# Antibody design against a Rho termination factor-like protein

The target is a Rho termination factor-like protein from Phyllobacteriaceae.

Target sequence: MKVTNISKALQGVNGKSGRVFIRPGDTKEVEFDDVGLNQAKRLTKLLSIEKGDAGAAPEGGGVKTAAEVLAMADNSDIPFMSFKSAASKLLGERTPAKKDEIVTALMELATNP

Starting Fv, numbered sequentially along each chain: VH: QVQLQQSGPELVRPGVSVKISCKGSGYTSRYSLIHWVKQSHAKSLEWIGVFNMYNGKINYNQKFKGRATMTVDKSSSTAYMELARLTSEDSAIYYCARFDVDTERAEAYWYWGQGTSVTVSS VL: DIVLTQSPASLAVSLGQRATISCRASESVILNGKSRMNWFQQKPGQPPKLLISAASNLESGVPARFIGSGSGTDFSLNIHPVEEDDTAMYFCQQNTHFTMTFGGGTKLEIK

This is the structural model for those sequences.
Amino acid sequence: MKVTNISKALQGVNGKSGRVFIRPGDTKEVEFDDVGLNQAKRLTKLLSIEKGDAGAAPEGGGVKTAAEVLAMADNSDIPFMSFKSAASKLLGERTPAKKDEIVTALMELATNP
Amino acid sequence: QVQLQQSGPELVRPGVSVKISCKGSGYTSRYSLIHWVKQSHAKSLEWIGVFNMYNGKINYNQKFKGRATMTVDKSSSTAYMELARLTSEDSAIYYCARFDVDTERAEAYWYWGQGTSVTVSS
Amino acid sequence: DIVLTQSPASLAVSLGQRATISCRASESVILNGKSRMNWFQQKPGQPPKLLISAASNLESGVPARFIGSGSGTDFSLNIHPVEEDDTAMYFCQQNTHFTMTFGGGTKLEIK
């Protein structure tokens, strides 16, 4: 997970491998267990927490590529609204309502002739 | 792996049509687009349009709409582009280019045909 | 349609020197915070090959001496150091929305 210190003071979070200190305005990648994540989430006025993409290093710090979002459409374990939410980050306000139209738009966005 | 084989050179007179084929071999992705691109006189490249293999949707470049017709025969894995009412300005190399999304790897791949030369001679 | 203007049309460069190719778009090619400008290389007798996507992202297998830069409307491709294998046509291409357009091309020759 990516943790940004949005406060004016040094902040600490409890990562899986130990405590991590974050300077004001800095962002660090932190691996949490459930306890550490819950503790960090209570500090929403001091920290901004975003999911880092696990195992992959996609550009833009958590924005999936069109190919990655299309892979979500093939995964029956992923709810439609999760797929649509990921797609809307790439397609913006023009994100279609229907799955097949979203798939078509993502394919067209991904292509680089 | 995936290969695209285009039909051979065409020498035609003005006013006729030409139909170019692009036969694919190798595995088929569920998420495939077939693009057609014109290259006139080894200069500029022009996008003709795209056929979406997922849903059959076609988008044409407005400059070619009404003259270009793209079709696909899925049983033979062959895409076609027909260009009507040819003039000398249509003399060019025409490429098919297939864009596949591999959802297992979350990656995308391009495959290009070798090109088809069309010469329109008065 | 977005018009892409490349310059120069032709460029002759000595081995080991820098080649700079410019591409100017008639309007911004930014879509969702990214400049959707690509660069293609086309060697004689071959189809085009994608070198750079999203203005500066180097495609797999492409040497690091190819450097794309720019944003919005003004873009460049720098090749340094230039090698004999770089003799080719180079095209910029934009991919905003559904209509794609290409620059007029730049012929690079090695002296």

Every structure and effect on binding described here comes from computation, not experiment.

## The VH loops and their VL neighbours

A quick pass on threonine in place of VH Arg30, isoleucine in place of VH Asn55 and aspartate in place of VL Gln93 predicts little change from the starting design, our baseline. The mutant loses a salt bridge to target Asp74 and a hydrogen bond to target Thr104. The binder shifts, and new VL hydrogen bonds to the target's tail, Thr111 to Pro113, may compensate.

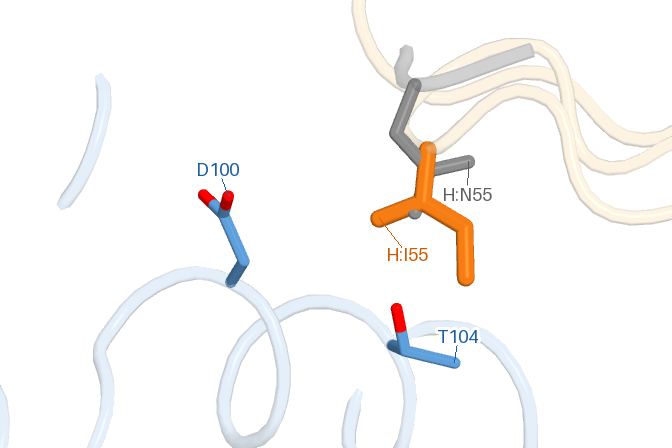
Isoleucine (orange) in place of VH Asn55 (gray), with target Asp100 and Thr104 (blue). Only one of the repeated predictions is pictured each time, with dashes for its possible hydrogen bonds; only those that persist from model to model count as bonds in the text.

With phenylalanine in place of VH Leu33, tryptophan in place of VH Tyr54 and methionine in place of VH Ala106, predicted engagement likely remains steady. Trp54 gives up tyrosine's hydrogen bond to target Asp100 but still covers Val103 and Met107, suggesting that another large ring can serve. Phe33 trades target Thr111 for Glu108, and Met106 additionally reaches target Ala71.

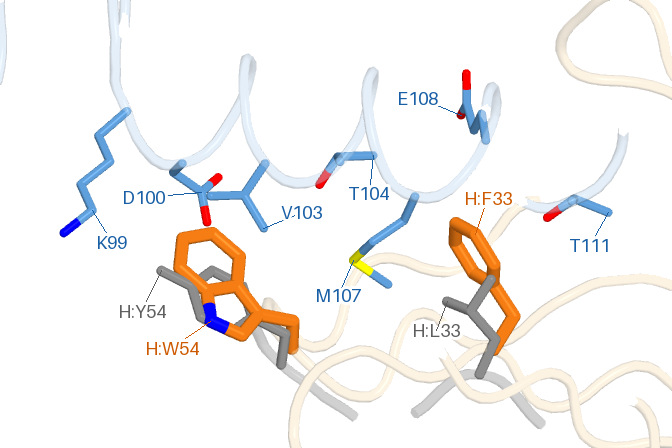
Tryptophan at VH 54 and phenylalanine at VH 33, with target residues including Val103, Met107 and Glu108.

After leucines go in place of VH Asn52 and Ala106, and histidine in place of VL Asn32, the modelled binder holds on about as tightly as the baseline. Leu52 loses contact with target Met107, while Leu106 stays against target Glu68. His32 exchanges a hydrogen bond to the target's Leu90 backbone for packing against Leu91 and Leu109.

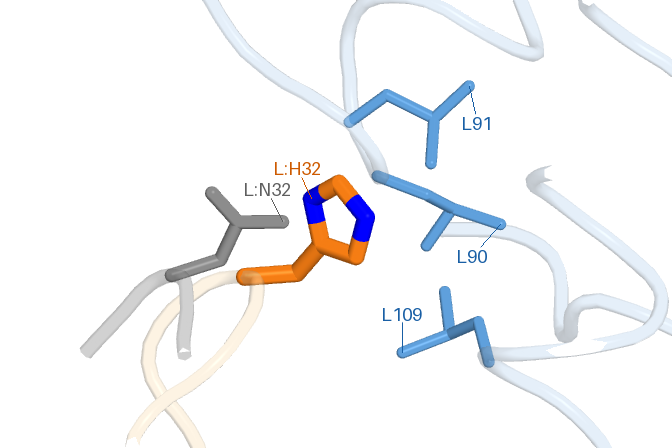
Histidine at VL 32, with target Leu90, Leu91 and Leu109.

Asparagine in place of VH Tyr54, with arginine in place of VL Lys34, is expected to weaken the complex. Neither residue at VL 34 makes lasting contact. The likelier cause is Asn54, which is short and polar and loses tyrosine's hold on target Asp100, Val103 and Met107.

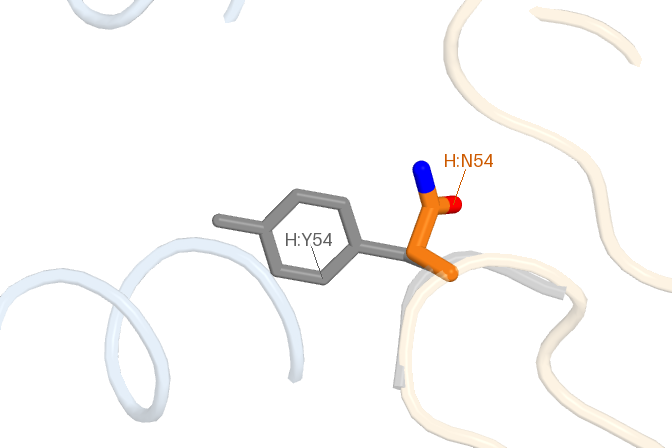
Asparagine at VH 54, with no target residue close enough to draw.

Glutamine in place of VH Arg30, glycine in place of VH Leu33 and threonine in place of VL Asn32 seem, in the model, to hurt binding. The salt bridge to target Asp74 goes, and glycine cannot reproduce leucine's packing on target Met107 and Thr111. Thr32 finds the target's Lys89 backbone. Since an earlier mutant tolerates losing Arg30, glycine is the stronger suspect.

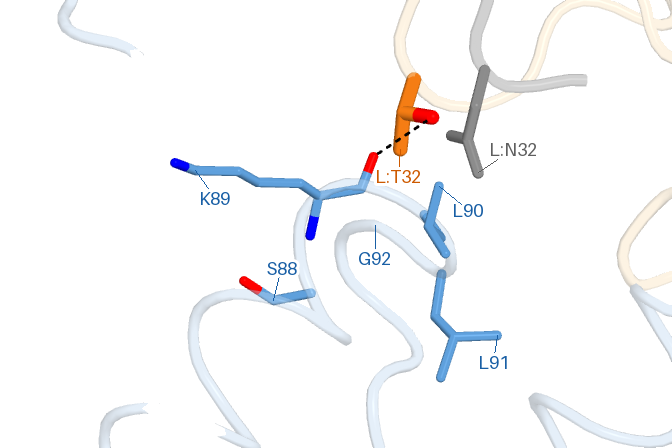
Threonine at VL 32, with target Ser88 through Gly92.

With isoleucine in place of VH Ser32, phenylalanine in place of VH Tyr54 and threonine in place of VH Asn55, computed engagement likely fades. No reliable pose emerges, so the new contacts are unknown. Phenylalanine lacks the hydroxyl that reaches target Asp100, but the tryptophan mutant manages without that bond. Added bulk at position 32, formerly just grazing target Met107, may contribute.

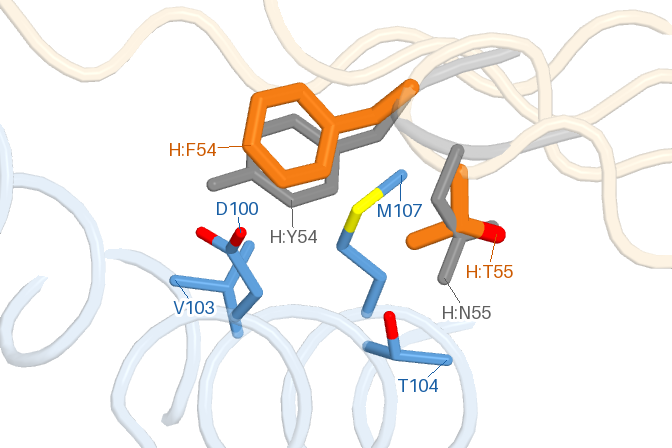
Phenylalanine at VH 54 and threonine at VH 55, overlaid on the baseline pose with target Asp100, Val103, Thr104 and Met107.

After histidine goes in place of VH Tyr31, asparagine in place of VH Ser32 and tyrosine in place of VH Phe99, the predicted hold is far looser than the baseline's. The mutant cannot be placed with confidence. Tyr31 normally packs against target Leu70, Val103 and Met107 and hydrogen-bonds to Asp74, while Phe99 covers target Ala110 and Thr111. More polar rings may suit these largely hydrophobic surfaces poorly.

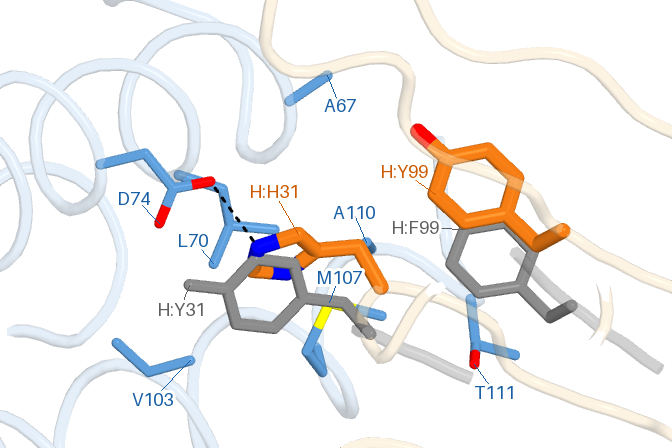
Histidine at VH 31 and tyrosine at VH 99, with target residues including Leu70, Asp74, Met107 and Ala110.

Aspartate in place of VH Tyr54, isoleucine in place of VH Thr103 and serine in place of VL Asn95 are expected to weaken the complex greatly. The pose is again uncertain. Asp54 removes a ring and may repel target Asp100, while isoleucine cannot make threonine's hydrogen bond to target Asp74. Their separate costs are unknown.

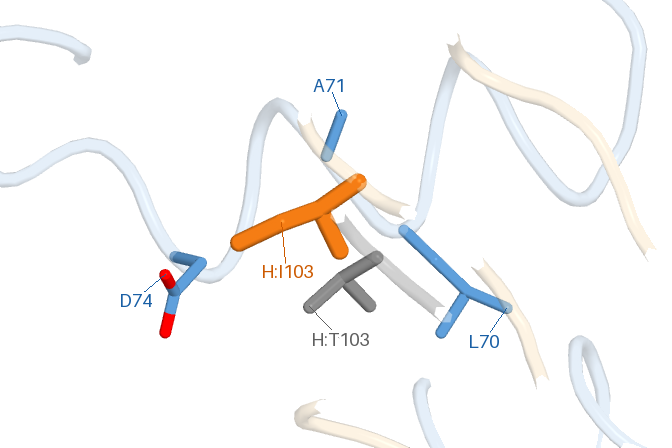
Isoleucine at VH 103, with target Leu70, Ala71 and Asp74.

## The surface around target Glu108 and Leu109

Proline in place of VH Ala108, phenylalanine in place of VL Leu31 and isoleucine in place of VL Thr96 seem, by prediction, to help binding. Where Leu31 only grazes target Leu109, Phe31 packs against it and Glu108. Pro108 and Ile96 make glancing contacts. As the binder shifts, VL His97 hydrogen-bonds to target Glu108, and VL Phe98 reaches target Thr104 and Met107. No single swap can claim the gain, and all three enter the baseline.

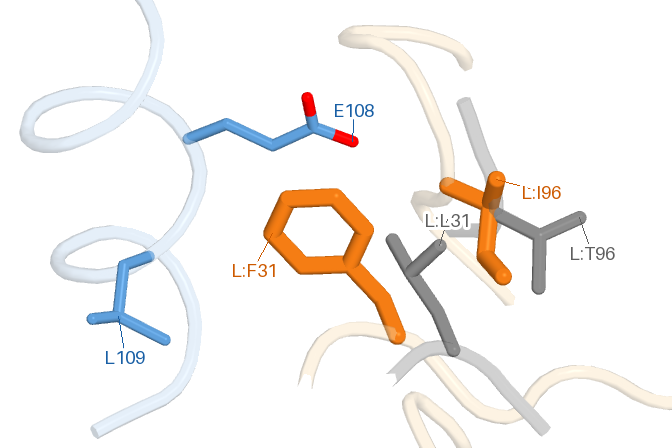
Phenylalanine at VL 31 and isoleucine at VL 96, with target Glu108 and Leu109.

With phenylalanine in place of VL Arg36 and aspartate in place of VL Glu59, modelled engagement likely intensifies. Arg36 now rests only against target Asn112, whereas Phe36 also covers Glu108 and Leu109. VL Lys34 and Asn57 gain hydrogen bonds to the target's tail. Position 59 has no lasting contact, so the ring's broader packing is the likelier explanation. Both swaps are kept.

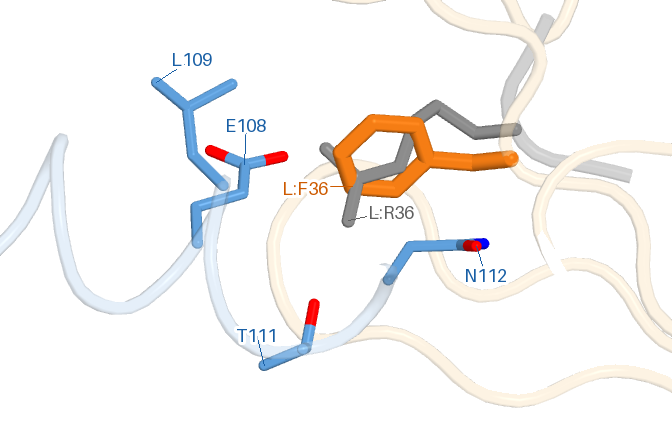
Phenylalanine at VL 36, with target Glu108, Leu109, Thr111 and Asn112.

## The first VH loop and the VL loops

After phenylalanine goes in place of VH Tyr31 and proline in place of VH Leu33, the binder is predicted to hold far more loosely than the baseline. No dependable pose results. Phe31 lacks the hydroxyl that bonds to target Asp74, and proline may distort the backbone where leucine meets target Met107. Either could be responsible.

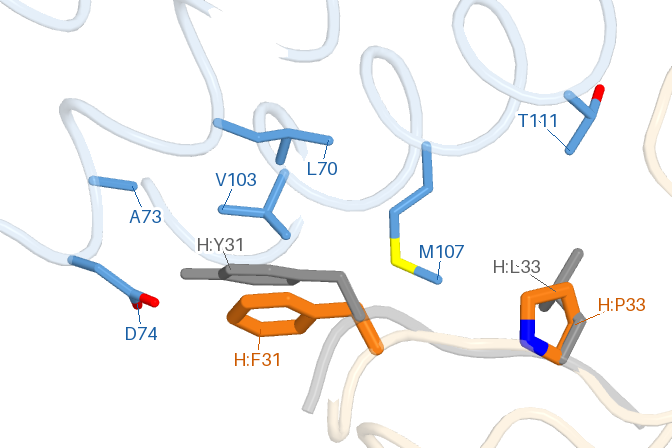
Phenylalanine at VH 31 and proline at VH 33, overlaid on the baseline pose with target residues including Asp74 and Met107.

Leucines in place of VH Glu104 and VL Ile30, with tyrosine in place of VL Asn32, are expected to leave the complex about unchanged. Neither leucine engages the target. Tyr32 gives up asparagine's contacts with target Leu90 and Leu109 to pack against Leu91 and Arg94 and hydrogen-bond to the Arg94 backbone. The baseline stands.

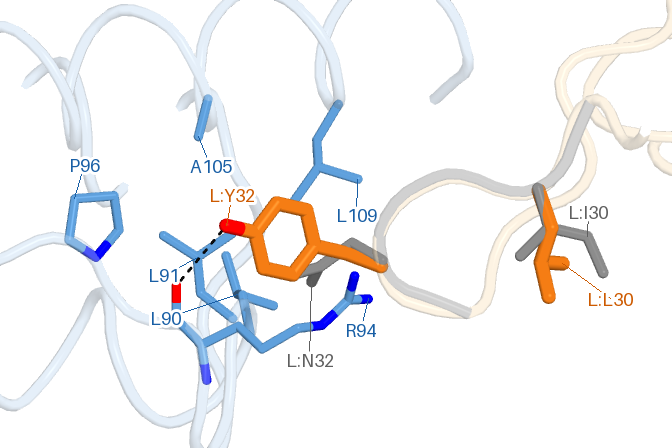
Tyrosine at VL 32 and leucine at VL 30, with target residues including Leu90, Leu91 and Arg94.

A quick pass on threonine in place of VH Ile34, tyrosine in place of VL Asn32 and leucine in place of VL Met37 predicts improved binding. Tyr32 repeats its contacts from the previous mutant, Thr34 makes none that last, and Leu37, like methionine, only brushes target Asn112. VH Thr103 even loses its hydrogen bond to target Asp74. The contacts do not explain the gain, but all three swaps join the baseline.

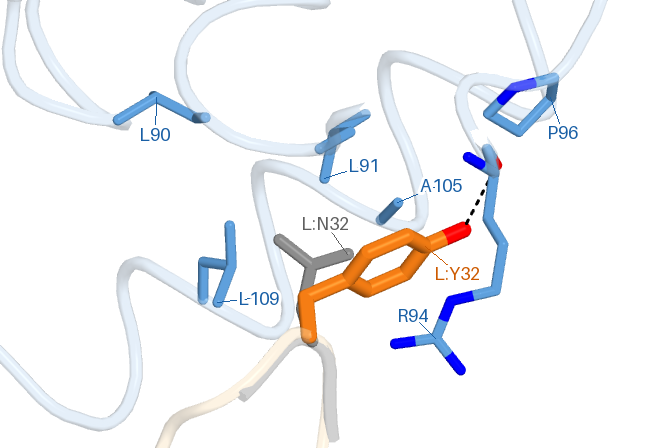
Tyrosine at VL 32, with target residues including Leu91, Arg94 and Pro96.

With valine in place of VL Ala55 and glycine in place of VL His97, predicted engagement likely holds steady. Val55 stays clear of the target. Gly97 loses histidine's side-chain hydrogen bond to target Glu108 but keeps the backbone one, suggesting that this side chain is dispensable. Neither swap is kept.

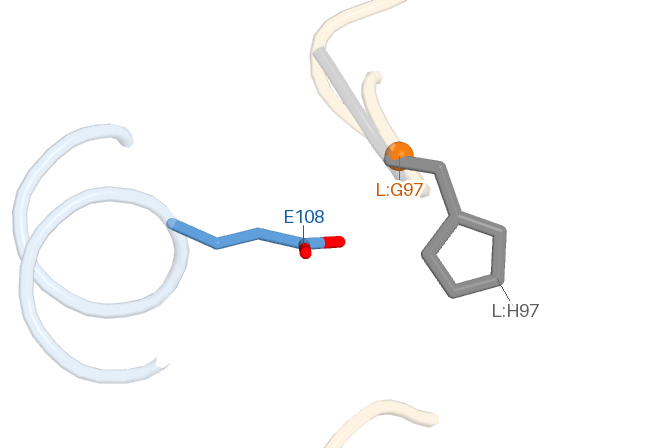
Glycine at VL 97, with target Glu108.

## The whole interface

The best design carries VH Thr34 and Pro108 with VL Phe31, Tyr32, Phe36, Leu37, Asp59 and Ile96. It is predicted to bind far better than the starting Fv, with a confidently modelled interface.

Final sequence: VH: QVQLQQSGPELVRPGVSVKISCKGSGYTSRYSLTHWVKQSHAKSLEWIGVFNMYNGKINYNQKFKGRATMTVDKSSSTAYMELARLTSEDSAIYYCARFDVDTERAEPYWYWGQGTSVTVSS VL: DIVLTQSPASLAVSLGQRATISCRASESVIFYGKSFLNWFQQKPGQPPKLLISAASNLDSGVPARFIGSGSGTDFSLNIHPVEEDDTAMYFCQQNIHFTMTFGGGTKLEIK

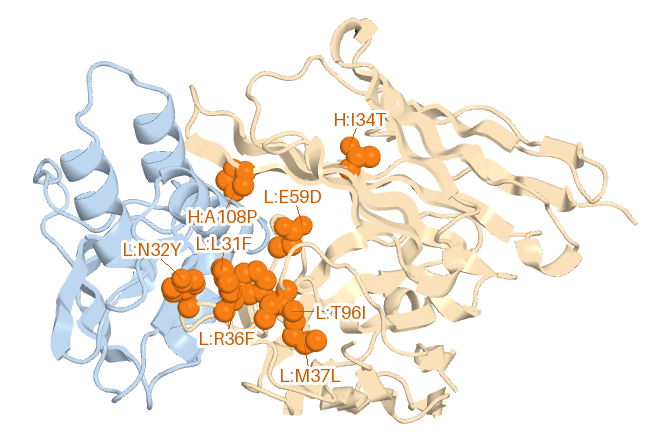
The final complex, with the target pale blue, the binder pale orange and the changed side chains as orange spheres.

The predictions favor aromatic rings along the target's helices, with hydrogen bonds at the edges. On VH, that means Tyr31 between target Leu70, Asp74 and Met107, tyrosine or tryptophan at 54 over target Val103 and Met107, a hydrophobic side chain at 33, and Phe99 against target Ala110. On VL, they favor Phe31 and Phe36 over target Glu108 and Leu109, with Lys34, Asn38 and Asn95 bonding to the target's tail. VH 106 and VL 32 appear more permissive.

The predictions disfavor small polar or acidic residues at VH 54, glycine or proline at VH 33, and replacing VH Tyr31. Each warning rests on combined swaps, so it remains an inference.